# Mutating a nanobody against Paenibacillus flagellin

The target is flagellin from Paenibacillus: MGSNRLAGIRKFITNEKERTLSNIRNGTIGKEQATGSLNTLYQLAADIQDIHYMKEISSTIALLRSASDNWQRQGALLSQTIDSAAYRPGIK

The starting nanobody, numbered sequentially rather than by an antibody scheme, is: QVQLQESGGGLVQAGGSLRLSCAASGSISGVLGMTWYRQAPGKQREWVATMLSDGTTLYASSVEGRFTLSRDNAKNTVYLQMNSLKPEDTAVYYCNLKTYDGEYWGQGTQVTVSS

This is the structural model for those sequences.
């Protein structure tokens, strides 16, 4: 895959993740909507085999799932506790 | 390896303030997020606050408006400023750090709020 297309895909992932986080912060979307959007971005990162983006997006999903059931000013969030056991995925 | 050191806990009267610190040391490959949890005796661990990699902060409704996250990048330290403390804030507070290399936990710092 050409480097310009990968850079374009990475930029798209970055922009959409930033928009999703902004929408959480300003309260326009809740946890379910944010998680759905992030899952789609995760699949895109996986399709281009970008392990760092996959880790970043999956970590963001995990952080949102650990948030309590109580609504924050950044949107409605459901509580999910992230397993405290550390796991270190291989680097490439 | 990353090591997390929590500090700033202690005994405080209701209405008082404490600032917790979570200092990371060692080789850091990129911070994806930091979270504070707390666990009171006999209760399940509870999410308190999260700072995402872009600086977005999220708070449990029970602490919103009273607790504030901040970060000092030069010191690789995240702070939890806790104001207007209540006895129900009494817990061991744990810092969790997610990085590209893995997930790390601190040892916990006790916060006790007396009435």
């Amino acid at each position: 895959m050409g480097s310009n297309r990968l850079a374009g895909i990475r930029k798209f992932i970055t922009n959409e993740k930033e928009r999703t986080l902004s929408n959480i912060r300003n309260g326009t979307i809740g946890k379910e909507q944010a998680t759905g959007s992030l899952n789609t971005l995760y699949q895109l990162a996986a399709d281009i085999q970008d392990i760092h983006y996959m880790k970043e997006i999956s970590s963001t999903i995990a952080l949102l799932r650990s948030a309590s059931d109580n609504w924050q000013r950044q949107g409605a969030l459901l509580s999910q506790t992230i397993d405290s056991a550390a796991y270190r995925p291989g680097i490439k | 390896q990353v090591q997390l050191q929590e500090s700033g806990g202690g005994l405080v009267q209701a209405g008082g303030s404490l600032r917790l610190s979570c200092a990371a040391s060692g080789s850091i490959s990129g911070v994806l997020g930091m979270t504070w949890y707390r666990q009171a005796p006999g209760k399940q661990r509870e999410w308190v606050a999260t700072m995402l990699s872009d600086g977005t902060t999220l708070y449990a409704s029970s602490v919103e408006g009273r607790f504030t996250l901040s970060r000092d990048n030069a010191k690789n330290t995240v702070y939890l400023q806790m104001n207007s403390l209540k006895p129900e804030d009494t817990a061991v507070y744990y810092c969790n750090l997610k990085t590209y290399d893995g997930e790390y936990w601190g040892q916990g710092t006790q916060v006790t709020v007396s009435s």

Every structure and binding outcome here comes from prediction, not measurement.

## Leu32 to Ile

The binder's Leu32, in CDR1, rests against target Glu56 and Ser59. Should we expect Leu32 to Ile to leave binding intact, or change it?

Predicted binding changes, much for the worse. The variant cannot be placed reliably on the target. Isoleucine matches leucine in size but branches nearer the backbone, so shape probably matters here.

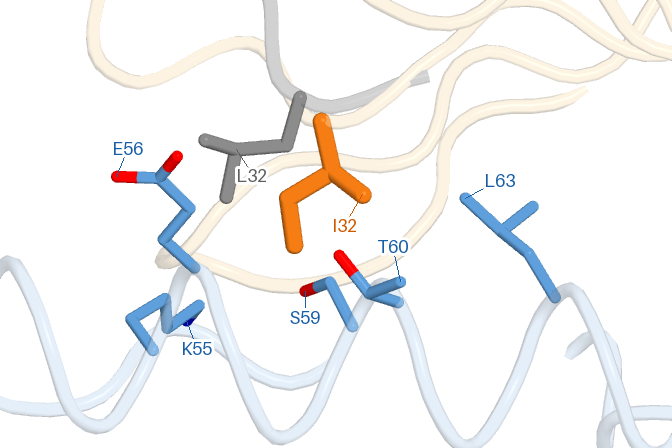
Leu32 to Ile on the earlier pose, with the old side chain gray, the new one orange and target residues, including Glu56 and Ser59, blue. Only one of the repeated predictions is pictured each time, with dashes for its possible hydrogen bonds; a bond that most other predictions lack is treated as absent in the text.

## Leu32 to Arg, Thr57 to Asn and Glu103 to Leu

Alongside Leu32, this step changes the binder's Thr57 in CDR2, which grazes target Gln74, and Glu103 in CDR3, which has no lasting contact. Do these mutations push affinity up or down?

Far down, the prediction says, leaving no trustworthy complex. A long, charged arginine may fit poorly where leucine sat, though any of the three could be responsible.

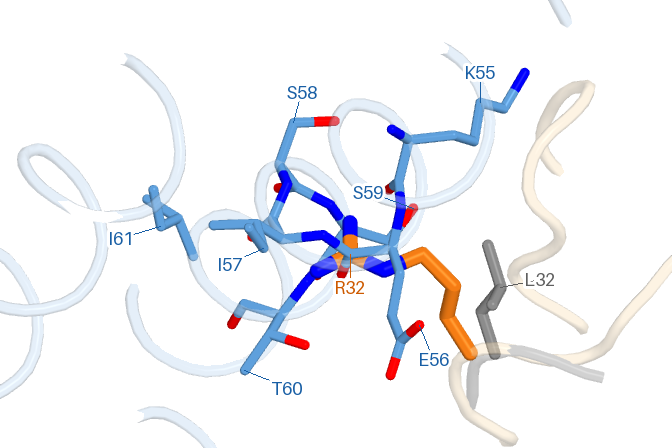
Leu32 to Arg on the earlier pose, near target Glu56 and Ser59.

## Tyr104 to Met

The binder's Tyr104, in CDR3, makes no consistent contact with flagellin. How does Tyr104 to Met affect the bound state?

The modelled bound state is stabilised, and the mutation is kept. The binder shifts position, but methionine finds no regular partner either, so contacts do not explain the gain.

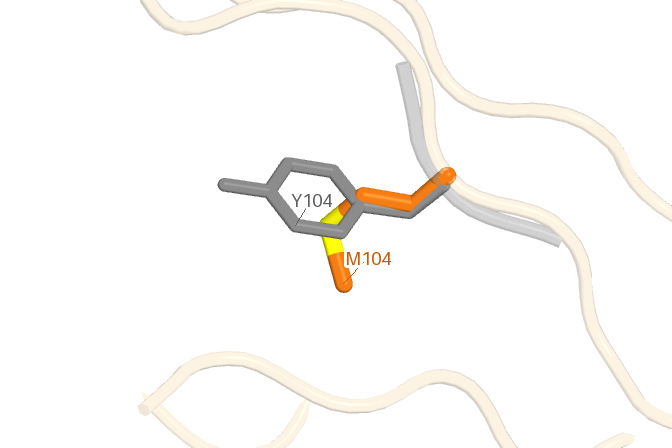
Tyr104 to Met, with the old binder overlaid on the new pose.

## Thr56 to Ser

The binder's Thr56, in CDR2, lies against target Arg25 and hydrogen-bonds to it. Does Thr56 to Ser make the binder stickier?

No, it is predicted to be far less sticky, and its placement becomes uncertain. Serine retains the hydroxyl, which suggests that threonine's methyl group supplies packing or orients the hydrogen bond.

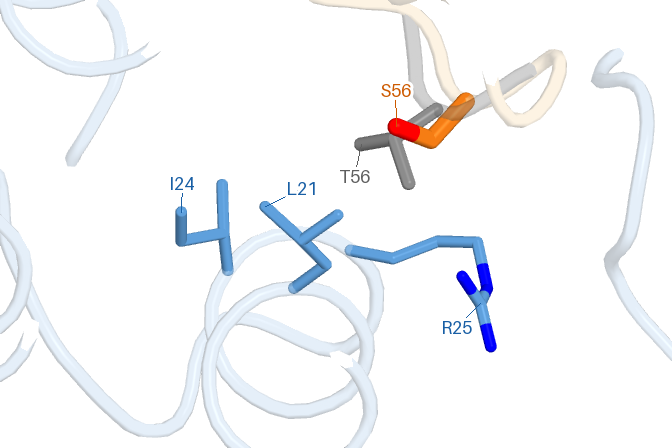
Thr56 to Ser on the earlier pose, near target Leu21, Ile24 and Arg25.

## Ser53 to Arg

The binder's Ser53, in CDR2, brushes target Lys17 and Glu56. Does Ser53 to Arg give a better, worse or equivalent binder?

A far worse one by prediction, with no dependable binding arrangement. Arginine could in principle pair with target Glu56, but its bulk and its positive charge near target Lys17 may outweigh that.

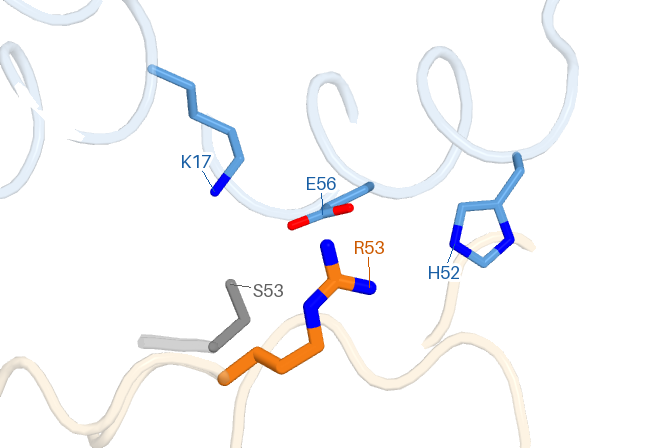
Ser53 to Arg on the earlier pose, near target Lys17, His52 and Glu56.

## Lys98 to His

The binder's Lys98, in CDR3, leans on target Ala62 and Leu63. Compared with the best design so far, does Lys98 to His improve binding?

Yes, predicted binding improves, and His98 joins Met104 in the design. The binder resettles, with histidine lying against target Ser59 and Leu63 and hydrogen-bonding to that serine. A compact, largely neutral ring plausibly suits this uncharged helical patch better than lysine does.

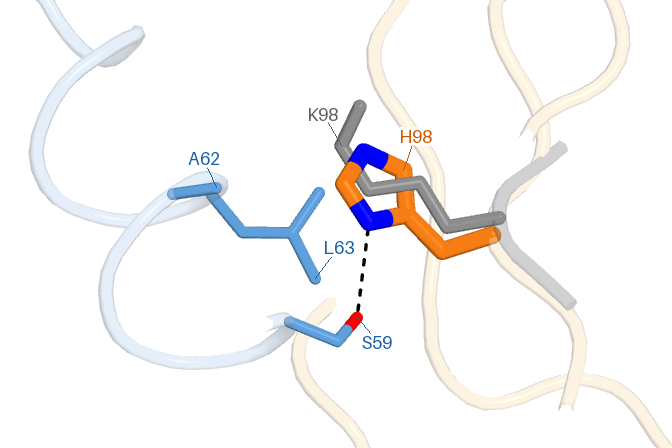
Lys98 to His beside target Ser59, Ala62 and Leu63.

## Leu58 to Tyr

The binder's Leu58, in CDR2, nestles against Ala67 and Trp71 in a target loop. Will Leu58 to Tyr leave binding intact, or change it?

Computed binding changes greatly for the worse, and no convincing complex emerges. Tyrosine's rigid ring and polar tip may be too much for a hydrophobic space that accommodates leucine.

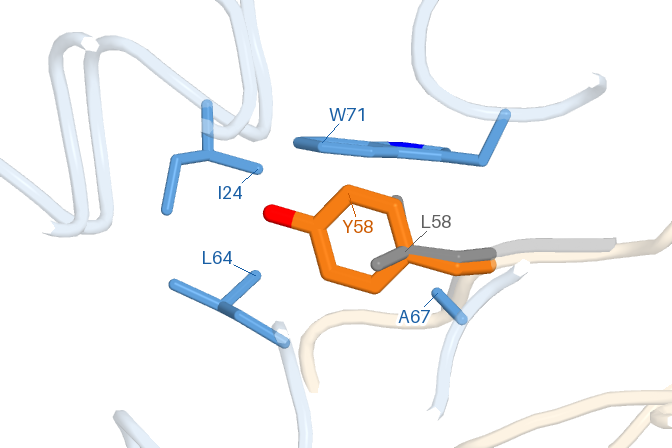
Leu58 to Tyr on the earlier pose, near target Ile24, Ala67 and Trp71.

## Thr99 to Asp, Tyr100 to His and Asp101 to Ser

In the binder's CDR3, Tyr100 touches target His52 and has a backbone hydrogen bond with target Lys55, while Thr99 and Asp101 lack regular partners. Do these mutations move affinity up or down?

Predicted affinity goes up, and all three are kept. His100 both touches and hydrogen-bonds to target His52, Asp99 skims target Lys55 and Ser59, and Ser101 stays unengaged.

As the binder shifts, its Leu58 reaches target Ile24, and its Tyr59 meets target Gln74 and forms a backbone-to-backbone hydrogen bond with target Gln72. Its His98 loses the bond to target Ser59. The gain may come from this broader fit, and no single mutation can be credited.

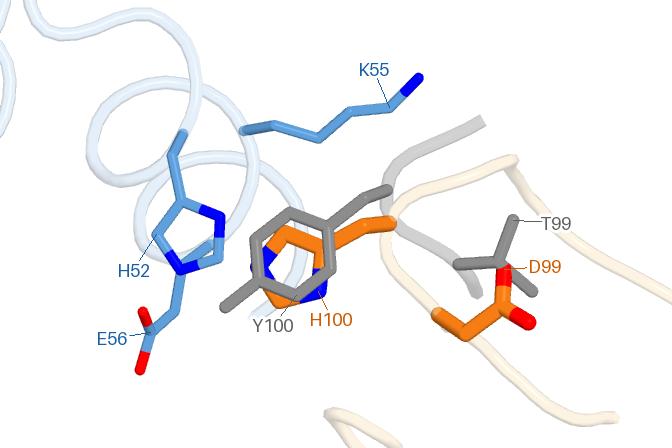
Tyr100 to His and Thr99 to Asp beside target His52, Lys55 and Glu56.

## Asp99 to Tyr

The binder's Asp99 only just reaches target Lys55 and Ser59. What does Asp99 to Tyr do to the bound state?

The modelled bound state is strongly destabilised, and its geometry is unclear. The ring may crowd the helix, or the lost negative charge may have been attracting target Lys55.

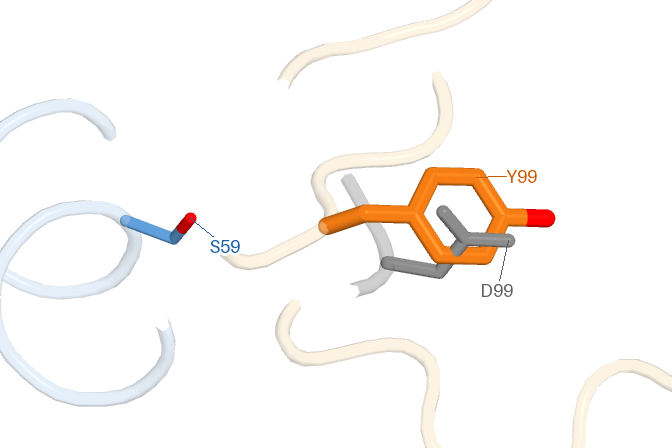
Asp99 to Tyr on the earlier pose, near target Ser59.

## Thr57 to Val

The binder's Thr57 now lightly contacts target Gln72, Arg73 and Gln74. Is the binder stickier with Thr57 to Val?

No, it is expected to be much less sticky. Valine holds no lasting contact, and the binder moves. Its Ser61 gains hydrogen bonds to target Asp69, but its Leu32, Leu52 and Leu58 part from target Ser59, Leu64 and Ile24, respectively. Valine resembles threonine in shape, so the hydroxyl probably helps seat CDR2 beside this polar loop.

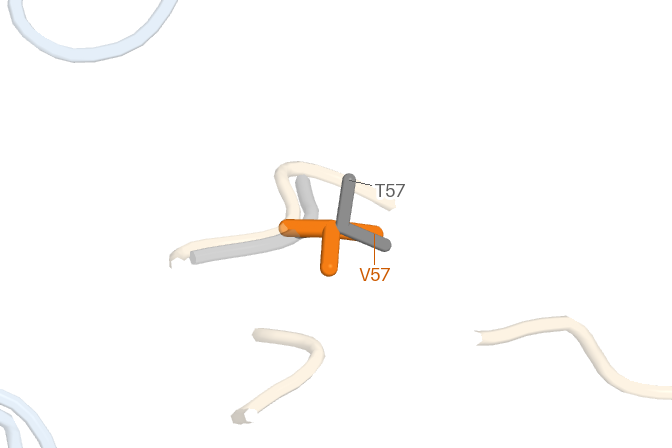
Thr57 to Val, with the old binder overlaid on the new pose.

## Ser53 to Asn, Asp54 to Thr and Ser101 to Pro

The binder's Ser53 now hydrogen-bonds to target Lys17, and its Asp54 touches target Leu21 and forms a salt bridge with target Arg25. Its Ser101 has no regular partner. Do these mutations make it better, worse or equivalent?

Far worse, as computed, with no credible placement. Threonine cannot preserve the salt bridge, which is one likely cause, although asparagine's size or proline's backbone constraint could also hurt.

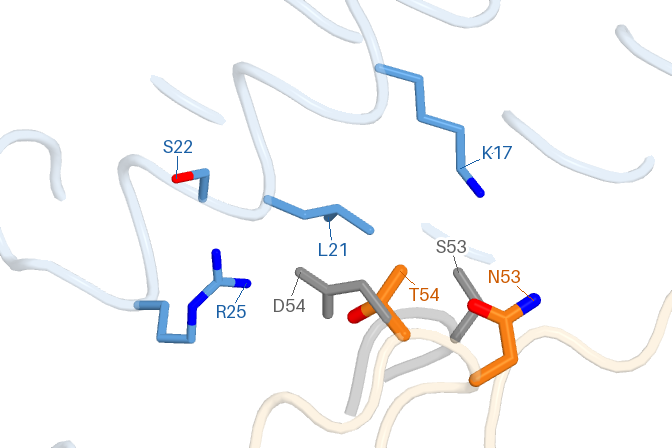
Asp54 to Thr and Ser53 to Asn on the earlier pose, near target Lys17, Leu21 and Arg25.

## His100 to Thr

The binder's His100 sits against target His52 and hydrogen-bonds to it. Does His100 to Thr improve on the best design so far?

No, predicted binding declines sharply. Threonine contacts target Lys55 instead, and binder Tyr59 leaves target Gln74. The shorter side chain apparently cannot replace the pairing of the two histidines.

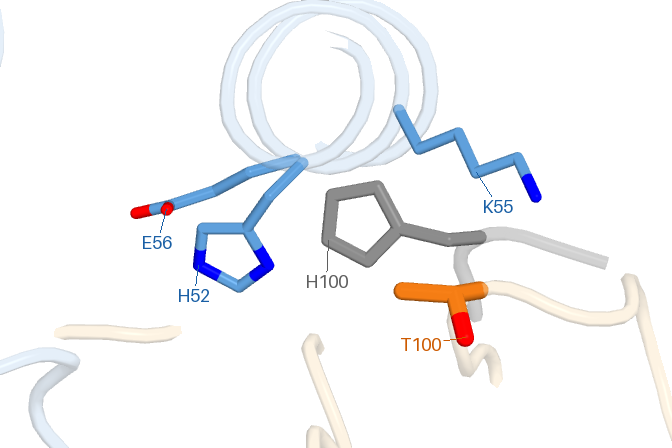
His100 to Thr beside target His52, Lys55 and Glu56.

## Leu52 to Trp

The binder's Leu52, in CDR2, presses against target Leu63 and Leu64. Should Leu52 to Trp preserve binding, or change it?

It changes predicted binding, much for the worse, and the complex is no longer well defined. Tryptophan is also hydrophobic, but probably too large for this cluster of leucines.

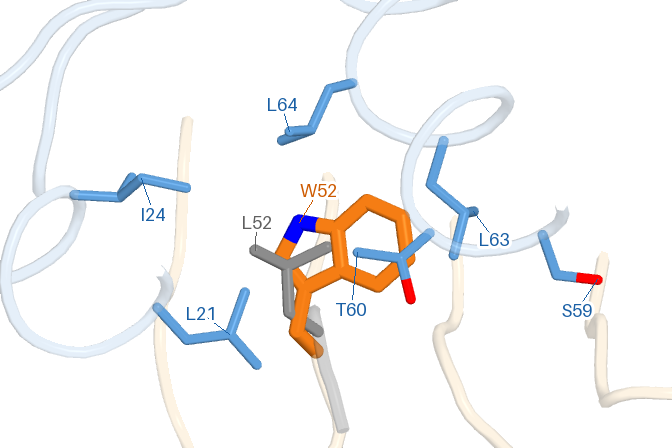
Leu52 to Trp on the earlier pose, near target Leu21, Leu63 and Leu64.

## Asp54 to Ser, Thr56 to Ala and Gly102 to Ser

The binder's Asp54 and Thr56 both hold target Arg25, while its Gly102, in CDR3, grazes target Lys55. Which way do these mutations push affinity?

Steeply down in the prediction, which offers no reliable new contacts. Removing both the charge and the hydroxyl that engage the arginine is the likeliest cause, though losing glycine's flexibility may contribute.

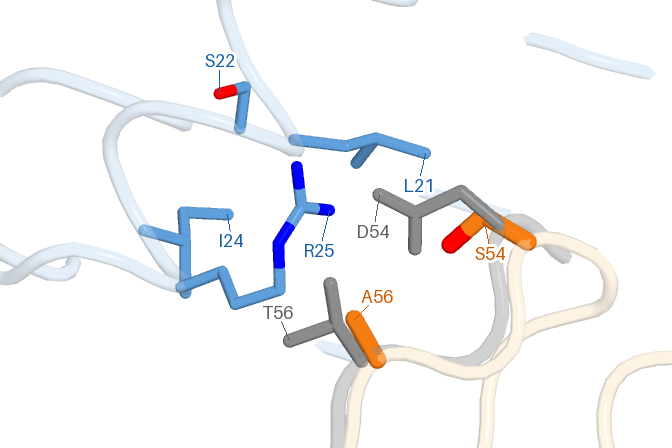
Asp54 to Ser and Thr56 to Ala on the earlier pose, near target Leu21 and Arg25.

## Gly30 to Asp, Thr56 to Ser and His98 to Ile

The binder's Gly30, in CDR1, has no persistent contact, its Thr56 bonds to target Arg25, and its His98 rests on target Leu63. What is the impact of these mutations on the bound state?

The computed bound state is greatly destabilised, with the binder's position in doubt. Thr56 to Ser already fares badly alone and may suffice to explain this, so the other two cannot be judged.

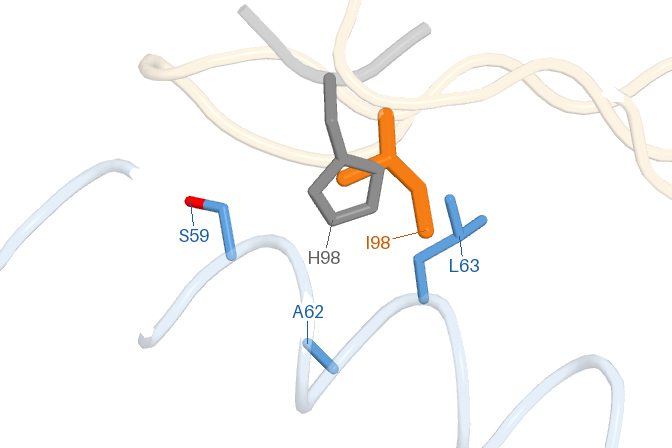
His98 to Ile beside target Ser59, Ala62 and Leu63.

## His100 to Lys

The binder's His100 still pairs with target His52. Does His100 to Lys make the binder stickier?

No, it is modelled as far less sticky. Lysine finds no stable partner and the binder shifts, costing its Leu32, Ser53 and Leu58 their respective contacts with target Ser59, Lys17 and Ile24. As with threonine, the missing feature seems to be a ring that can both pack and hydrogen-bond.

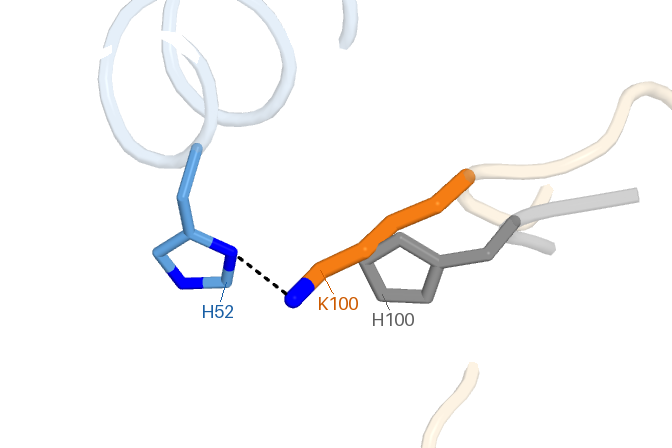
His100 to Lys near target His52, with the old binder overlaid on the new pose.

## What does this target want from a binder?

The best design overall combines Lys98 to His, Thr99 to Asp, Tyr100 to His, Asp101 to Ser and Tyr104 to Met, and is predicted to bind far better than the start: QVQLQESGGGLVQAGGSLRLSCAASGSISGVLGMTWYRQAPGKQREWVATMLSDGTTLYASSVEGRFTLSRDNAKNTVYLQMNSLKPEDTAVYYCNLHDHSGEMWGQGTQVTVSS

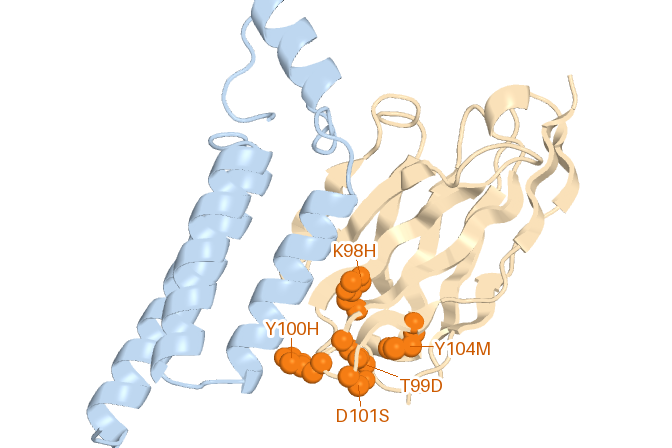
The final complex, with the target pale blue, the binder pale orange and side chains that differ from the start as orange spheres.

The predictions favor leucines at binder positions 32, 52 and 58, which meet the target's helices and its Trp71. They also favor small polar CDR2 residues: Ser53 for target Lys17, Asp54 and Thr56 for target Arg25, and Thr57 beside the target loop. In CDR3, where all the retained mutations lie, they favor His98 against target Leu63 and His100 against target His52, with aspartate preferred to tyrosine between them.

The binder's Tyr37, Trp47, Thr50, Tyr59, Ser61 and Glu64 complete the modelled interface along the target stretch from Leu63 to Gln74, though no step tests alternatives.

The predictions disfavor bulky replacements at binder positions 52, 53, 58 and 99, threonine or lysine at 100, and changes that loosen the hold on target Arg25. Even conservative swaps at binder positions 32, 56 and 57 carry a large predicted cost.